# Side-chain swaps in a nanobody against a Rasiella rasia DUF1801 protein

A phenylalanine sits in a loop at one edge of this site, next to a helical surface where leucines and a valine mingle with glutamates and glutamines. The target is a DUF1801 domain-containing protein from Rasiella rasia, possibly a single domain of it. All structures and binding effects described here are computed, not measured.

Target sequence: MNPAEQYILEKPEPFRSMLLEVQVYIEQTLPDFDLLYKWRLPIYYSEDCPICYLNVTKGYLDVCFWARTAFNVHLDVLIAEKRKFVKSLRYYKPEDIDGKILIECLEEAYRTKTKGFTAG

Starting nanobody: QVQLQESGGGLVQAGGSLRLSCAASGRTFSRYAMGWFRKAPGKEREFVAAISRDGGDTYYADSVKGRFAFSRDNAKNTVYLQMNSLKPEDTAVYYCVAAPLLLLILLDRDFGVYWGQGTQVTVSS

In silico complex, binder last:
């Protein structure tokens, strides 16, 4: 089993179920993808470009996009904190997952993708 | 978004073999892990096998391990289930399924899971 999938299986509820739902959205939205495991986190790539990574921390699931300079949707709901290259959708419970917003962020991350990890 | 069509079912004697195929149309086939489930009368639908998107990992129910082999050909948008050493207990409608791999293995919700129409496999004594 892929280590990224093992990461998902090991999370306690409700985060395991939330991760599974997010996985459906990602894999149905991206035209192509590879699911890799780097820095101890699941990372989705498309065409060798990093798209997003999944991070469960205490109390929430972050869906973290590499938000390139041209990335320009939902900036009002995306959380950056002190991160310069990453903006996230943050989910505390399953009901927080807004599929439309998630899909639109995925499409934008795909459209603006580059092979690097910086803001490109 | 993806339509799945099974074929290759039929009647076979115990100890015989069948090869099921599942062809996909619609969205790109290579985005899905693929699975087989089966439903026998009076029983709940059960997991048979799953295969990862690139075909590199396969998973089998204990009842079919060593007898069934699952493969995929992404260039032809088709998966194959080779069923050997068939037993009467294998009699069921077999469904091809497309989803993320973990949903096939866990099957804890129907969201994001696409089902074929099924093909009958009957194994006589």
């Amino acid at each position: 089993m892929n280590p990224a999938e093992q990461y998902i299986l090991e999370k306690p509820e409700p985060f395991r179920s939330m991760l599974l739902e997010v996985q459906v959205y990602i894999e149905q939205t991206l035209p192509d993808f590879d699911l890799l495991y780097k820095w101890r986190l699941p990372i989705y790539y498309s065409e060798d470009c990093p798209i997003c990574y999944l991070n469960v921390t205490k109390g929430y699931l972050d869906v973290c996009f590499w938000a390139r300079t041209a990335f320009n949707v939902h900036l009002d709901v995306l959380i950056a904190e002190k991160r310069k290259f990453v903006k996230s959708l943050r989910y505390y419970k399953p009901e927080d997952i807004d599929g439309k917003i998630l899909i639109e962020c995925l499409e934008e991350a795909y459209r603006t993708k580059t092979k690097g990890f910086t803001a490109g | 978004q993806v339509q799945l069509q099974e074929s290759g079912g039929g009647l076979v004697q115990a100890g015989g073999s069948l090869r099921l195929s599942c062809a996909a149309s619609g969205r790109t086939f290579s985005r899905y892990a693929m699975g087989w489930f089966r439903k026998a009368p009076g029983k709940e639908r059960e997991f048979v096998a799953a295969i990862s998107r690139d075909g590199g990992d396969t998973y089998y129910a204990d009842s079919v391990k060593g007898r069934f082999a699952f493969s995929r050909d992404n260039a032809k948008n088709t998966v194959y289930l080779q069923m050997n050493s068939l037993k009467p207990e294998d009699t069921a409608v077999y469904y091809c399924v497309a989803a993320p791999l973990l949903l096939l293995i866990l099957l804890d919700r129907d969201f994001g899971v696409y089902w074929g129409q099924g093909t009958q496999v009957t194994v006589s004594s």

Numbering runs sequentially along each chain, without an antibody scheme. Every swap is made in the nanobody and judged against the incumbent, the best design so far.

## Trial 1: Arg53Tyr

Arg53Tyr, in CDR2, ranks lower. The arginine lies against target Phe33 and hydrogen bonds to its backbone. Tyrosine may lack the flexibility to do both, but the variant's binding pose is too uncertain to tell.

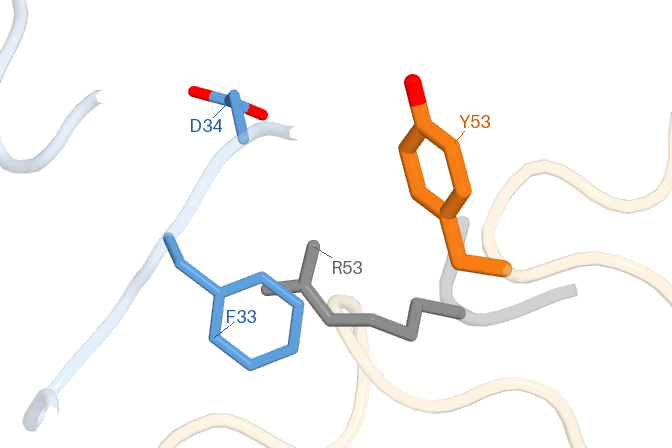
Arg53Tyr beside target Phe33 and Asp34, with the old side chain gray, the new one orange and target residues blue. Throughout, dashed lines are the polar contacts of just the one model drawn; the text goes by what most predictions agree on, which may be fewer bonds.

## Trial 2: Asp54Asn and Arg109Pro

With Asp54Asn in CDR2 and Arg109Pro in CDR3, predicted affinity is far lower. Asp54 has no lasting target contact, whereas Arg109 forms a salt bridge with target Glu21. Proline removes that charge and restricts the backbone, making it the likelier cause, but the swaps are not separated and no reliable pose emerges.

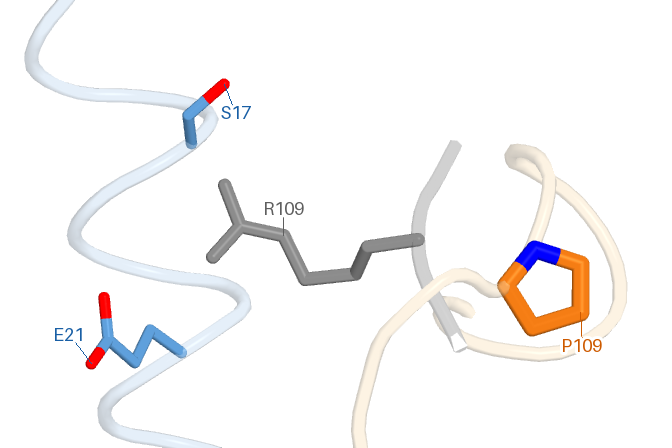
Arg109Pro, overlaid on the earlier pose, near target Ser17 and Glu21.

## Trial 3: Tyr32His and Leu102Val

Tyr32His in CDR1 and Leu102Val in CDR3 together rank higher and enter the incumbent. His32 rests on target Phe33, where the tyrosine had no steady contact. Val102 keeps the leucine's contacts with target Glu5, Leu9 and Leu20 but gives up Met1 and Ile8.

Elsewhere, binder Asp57 gains a hydrogen bond to the target's Met1 backbone, while binder Arg27 loses one to the Gln28 backbone. Smaller side chains may let the loops settle differently, though this trial cannot divide the credit.

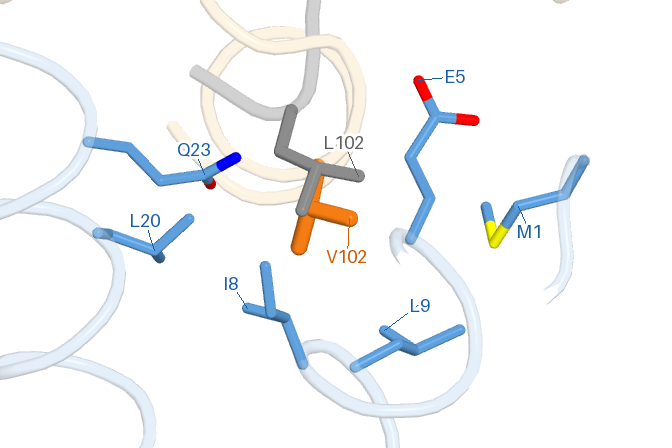
Leu102Val among target Met1, Glu5, Ile8, Leu9, Leu20 and Gln23.

## Trial 4: Tyr114Ile

Predicted binding improves with Tyr114Ile, at the end of CDR3, and the swap is kept. The tyrosine by now only grazes target Glu27 and Gln28, while isoleucine packs against Gln28, perhaps because a compact branched chain fits better there. Binder His32 gains a hydrogen bond to the target's Glu27 backbone, although binder Val113 loses its hold on Gln28.

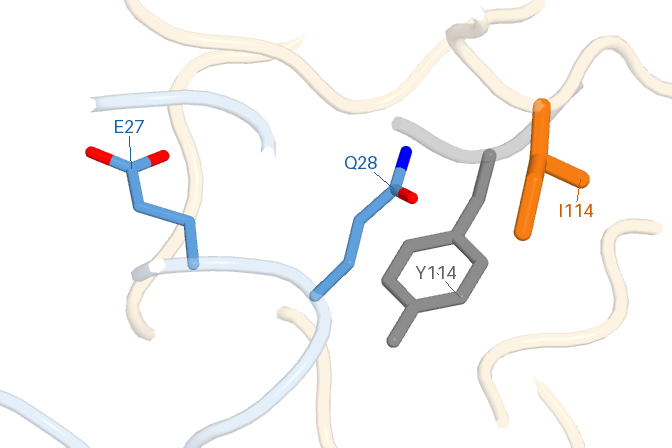
Tyr114Ile next to target Glu27 and Gln28.

## Trial 5: Asp57Gln and Ile105Met

Asp57Gln in CDR2 with Ile105Met in CDR3 is inferior by the score. Glutamine preserves the hydrogen bond to the target's Met1 backbone, and methionine, like isoleucine, merely brushes Met1. Binder Leu101 even gains contact with Met1, so the contacts do not explain the drop.

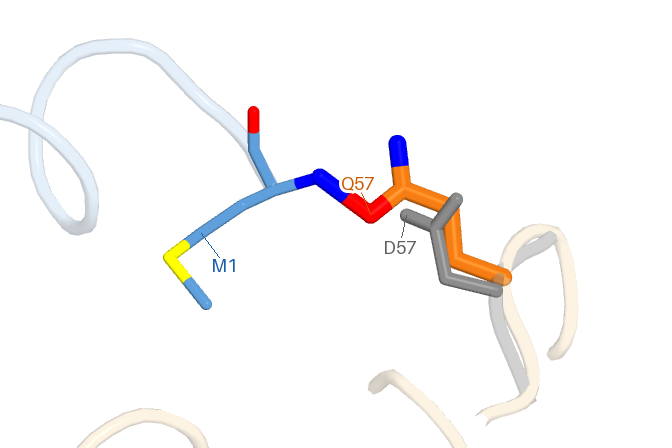
Asp57Gln beside target Met1.

## Trial 6: Pro100Ala

Pro100Ala, in CDR3, is expected to hurt. The proline ring lies across target Gln23, Val24 and Glu27, while alanine reaches only Gln23. In CDR1, Arg31 trades its salt bridge with target Asp34 for backbone hydrogen bonds, and His32 leaves target Glu27 and Phe33. Proline probably supplies both a snug surface and a stiffer loop.

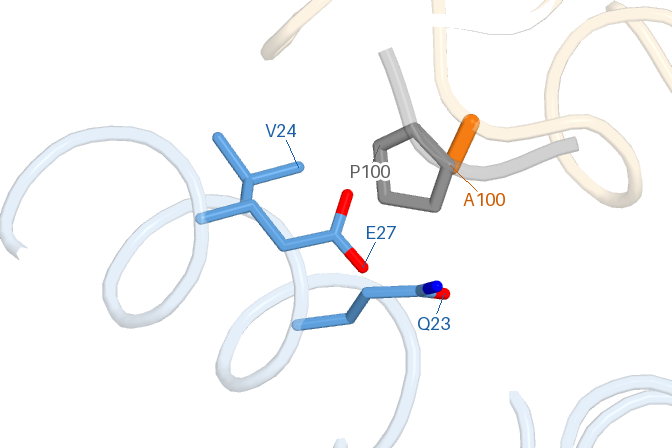
Pro100Ala against target Gln23, Val24 and Glu27.

## Trial 7: Asp108Arg

Asp108Arg, in CDR3, is superior by the score and is carried forward. Neither side chain touches the target consistently here, and binder Phe111 loses contact with target Ser17 and Leu20. The contacts offer no explanation, though a positive charge may suit a surface bearing several glutamates.

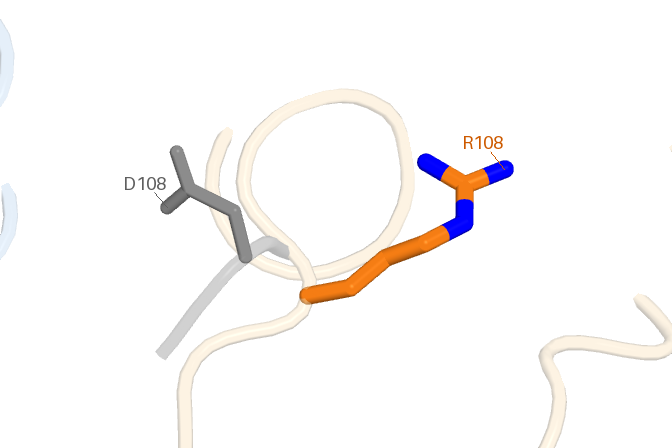
Asp108Arg, with no target residue close enough to draw.

## Trial 8: Leu107Gly

Predicted affinity is higher with Leu107Gly, which joins the incumbent. This CDR3 position makes no stable target contact before or after, but binder Phe111 returns to target Ser17 and Leu20. The effect looks indirect: glycine may let the loop bend into a better fit.

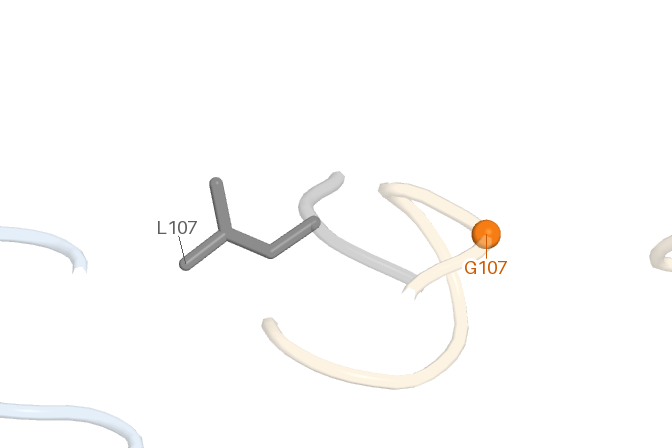
Leu107Gly, with the old binder overlaid on the new pose and no target residue close enough to draw.

## Trial 9: Phe111Met

Phe111Met, in CDR3, leaves predicted binding essentially unchanged, so the incumbent stays. Both side chains cover target Ser17, Leu20, Glu21 and Val24. This stretch of helix appears to accept a large nonpolar group without requiring an aromatic ring.

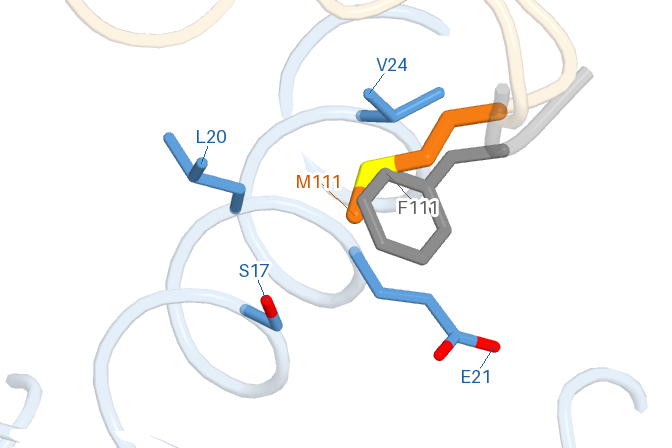
Phe111Met against target Ser17, Leu20, Glu21 and Val24.

## Trial 10: Arg31Asn

Arg31Asn, in CDR1, ranks about level and is not adopted. Arginine touches target Phe33 and forms a salt bridge with Asp34. Asparagine loses the bridge but packs against target Asp32 and Phe33 and hydrogen bonds to the Phe33 backbone. Binder Arg53 also reaches Asp34, so the new contacts plausibly offset the loss.

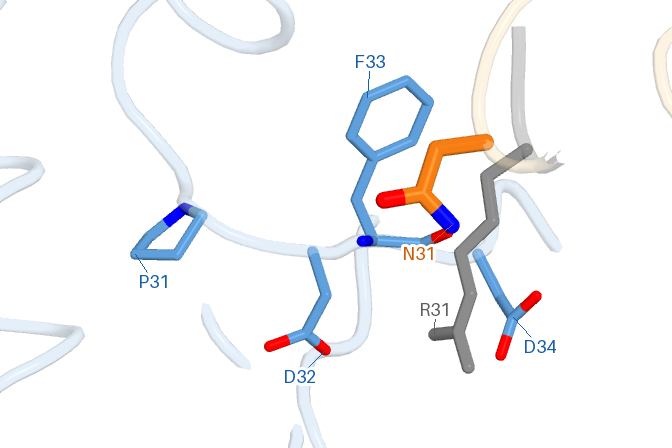
Arg31Asn beside target Pro31, Asp32, Phe33 and Asp34.

## Trial 11: His32Ile

With His32Ile in CDR1, predicted affinity is about the same, and histidine remains. Either side chain leans on target Phe33, suggesting that covering this ring matters more than histidine's polar atoms.

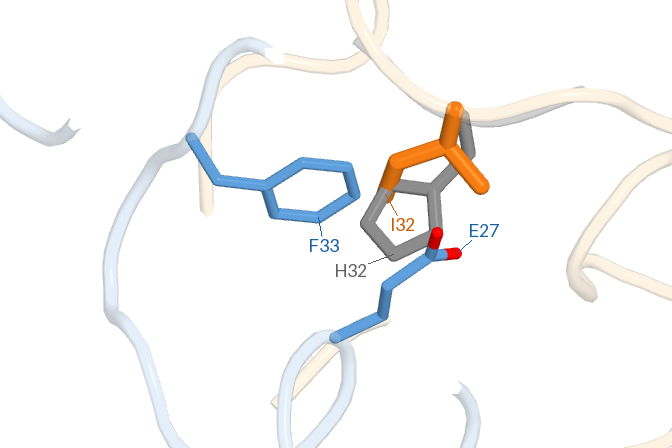
His32Ile near target Glu27 and Phe33.

## Trial 12: Arg31Ser and Leu103Asn

Predicted binding is reduced by Arg31Ser in CDR1 with Leu103Asn in CDR3. Serine loses the salt bridge to target Asp34 but hydrogen bonds to the Phe33 backbone. Asn103 packs on target Leu20 and bonds to its backbone, where leucine only skimmed Leu20 and Val24.

Meanwhile, binder Phe111 slips off target Ser17 and Leu20, and binder Gly112 loses its hydrogen bond to Gln28. Since Arg31Asn tolerates losing the bridge, a polar group on the nonpolar patch is the likelier problem, though neither swap is tested alone.

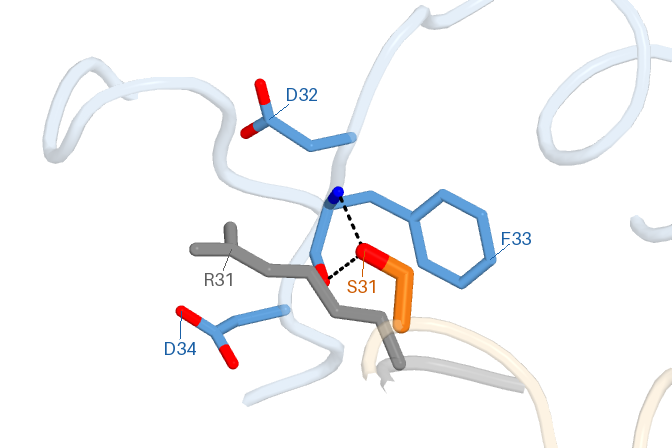
Arg31Ser beside target Asp32, Phe33 and Asp34.

## Trial 13: Tyr59Asp

Tyr59Asp, in CDR2, ranks lower. Tyrosine lightly touches target Met1, and aspartate makes no lasting contact. Binder Arg27 and His32 gain hydrogen bonds to the target backbone, so contacts explain little. Added negative charge near an acidic surface is one possible cost.

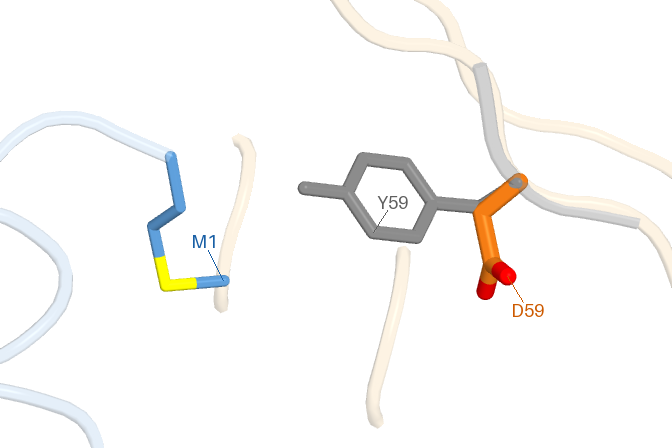
Tyr59Asp near target Met1.

## Trial 14: Pro100Phe and Phe111Ile

Pro100Phe with Phe111Ile, both in CDR3, is far inferior by the score. The original residues flank target Val24, with proline also on Gln23 and Glu27 and phenylalanine on Ser17, Leu20 and Glu21. The variant has no dependable pose. A bulky ring at 100 may crowd the helix, though isoleucine could contribute too.

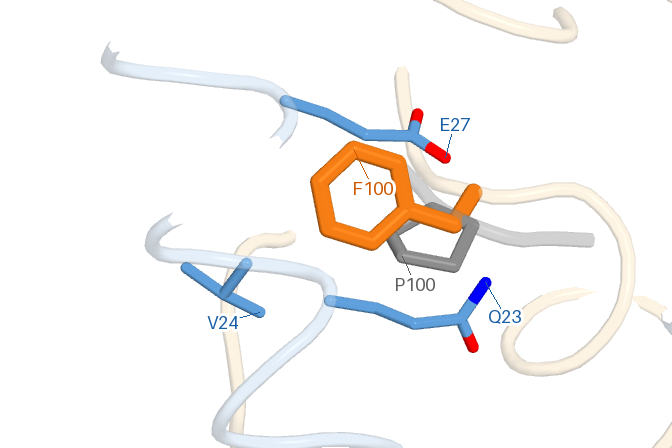
Pro100Phe by target Gln23, Val24 and Glu27.

## Trial 15: Val102Leu

Val102Leu, restoring the starting CDR3 residue, is expected to hurt. Valine now sits among target Glu5, Ile8, Leu9 and Leu20, and leucine adds Met1. However, binder Leu106 loses target Leu9, and binder Phe111 loses Ser17 and Val24. The longer chain may prop its neighbours away from the surface. This swap isolates a predicted preference for valine in the current design.

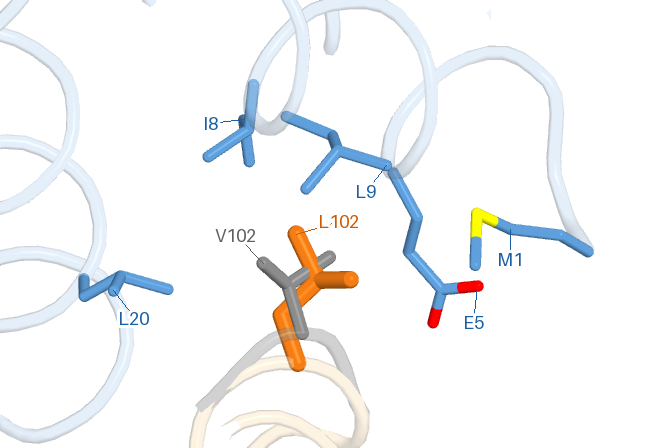
Val102Leu among target Met1, Glu5, Ile8, Leu9 and Leu20.

## Trial 16: Pro100Phe and Ile114Gln

Predicted affinity is much lower with Pro100Phe and Ile114Gln, both in CDR3. They replace the proline lying on target Gln23, Val24 and Glu27 and the isoleucine on Gln28, and no trustworthy pose results. Both pairings containing Phe100 fare badly, which points to that residue without isolating it.

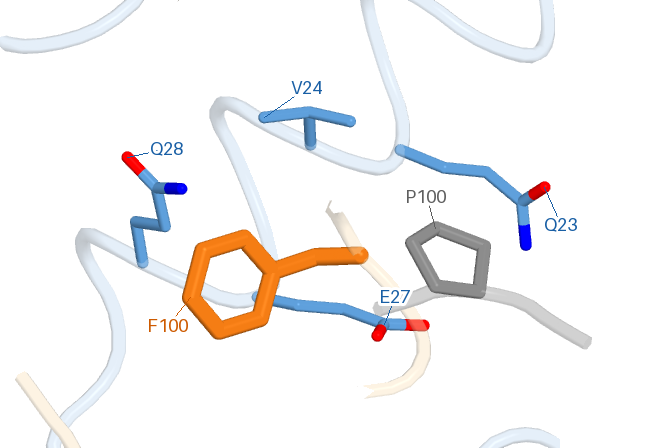
Pro100Phe, overlaid on the earlier pose, near target Gln23, Val24, Glu27 and Gln28.

## The final design

The best design is the incumbent from trial 8, carrying Tyr32His, Leu102Val, Leu107Gly, Asp108Arg and Tyr114Ile. It ranks far higher than the start, and its interface is confidently predicted. In this model, binder Arg108 hydrogen bonds to target Ser17.

Final nanobody: QVQLQESGGGLVQAGGSLRLSCAASGRTFSRHAMGWFRKAPGKEREFVAAISRDGGDTYYADSVKGRFAFSRDNAKNTVYLQMNSLKPEDTAVYYCVAAPLVLLILGRRDFGVIWGQGTQVTVSS

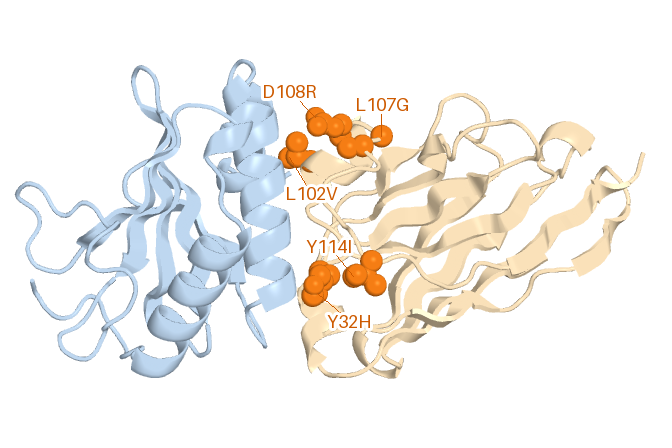
The final complex, with the target pale blue, the binder pale orange and changed side chains as orange spheres.

## What this target wants

The predictions favor a closely fitted, mostly nonpolar CDR3 across the target's helices. That means proline at 100 over Gln23, Val24 and Glu27, a small valine at 102 by Ile8, Leu9 and Leu20, phenylalanine or methionine at 111 over Leu20 and Val24, and isoleucine at 114 against Gln28. Within the same loop, they favor flexible glycine at 107 and arginine over aspartate at 108.

At the edges, target Phe33 accepts histidine or isoleucine at binder position 32, and arginine or asparagine at 31. Binder Asp57 holds the target's Met1 backbone, and Arg53 and Tyr59 are best retained.

The predictions discourage shrinking Pro100 or lengthening Val102. On evidence from paired swaps only, they also caution against phenylalanine at 100, asparagine at 103 and proline at 109. A side chain that touches more of the target can still rank lower, so each swap is best judged along with what happens to its neighbours.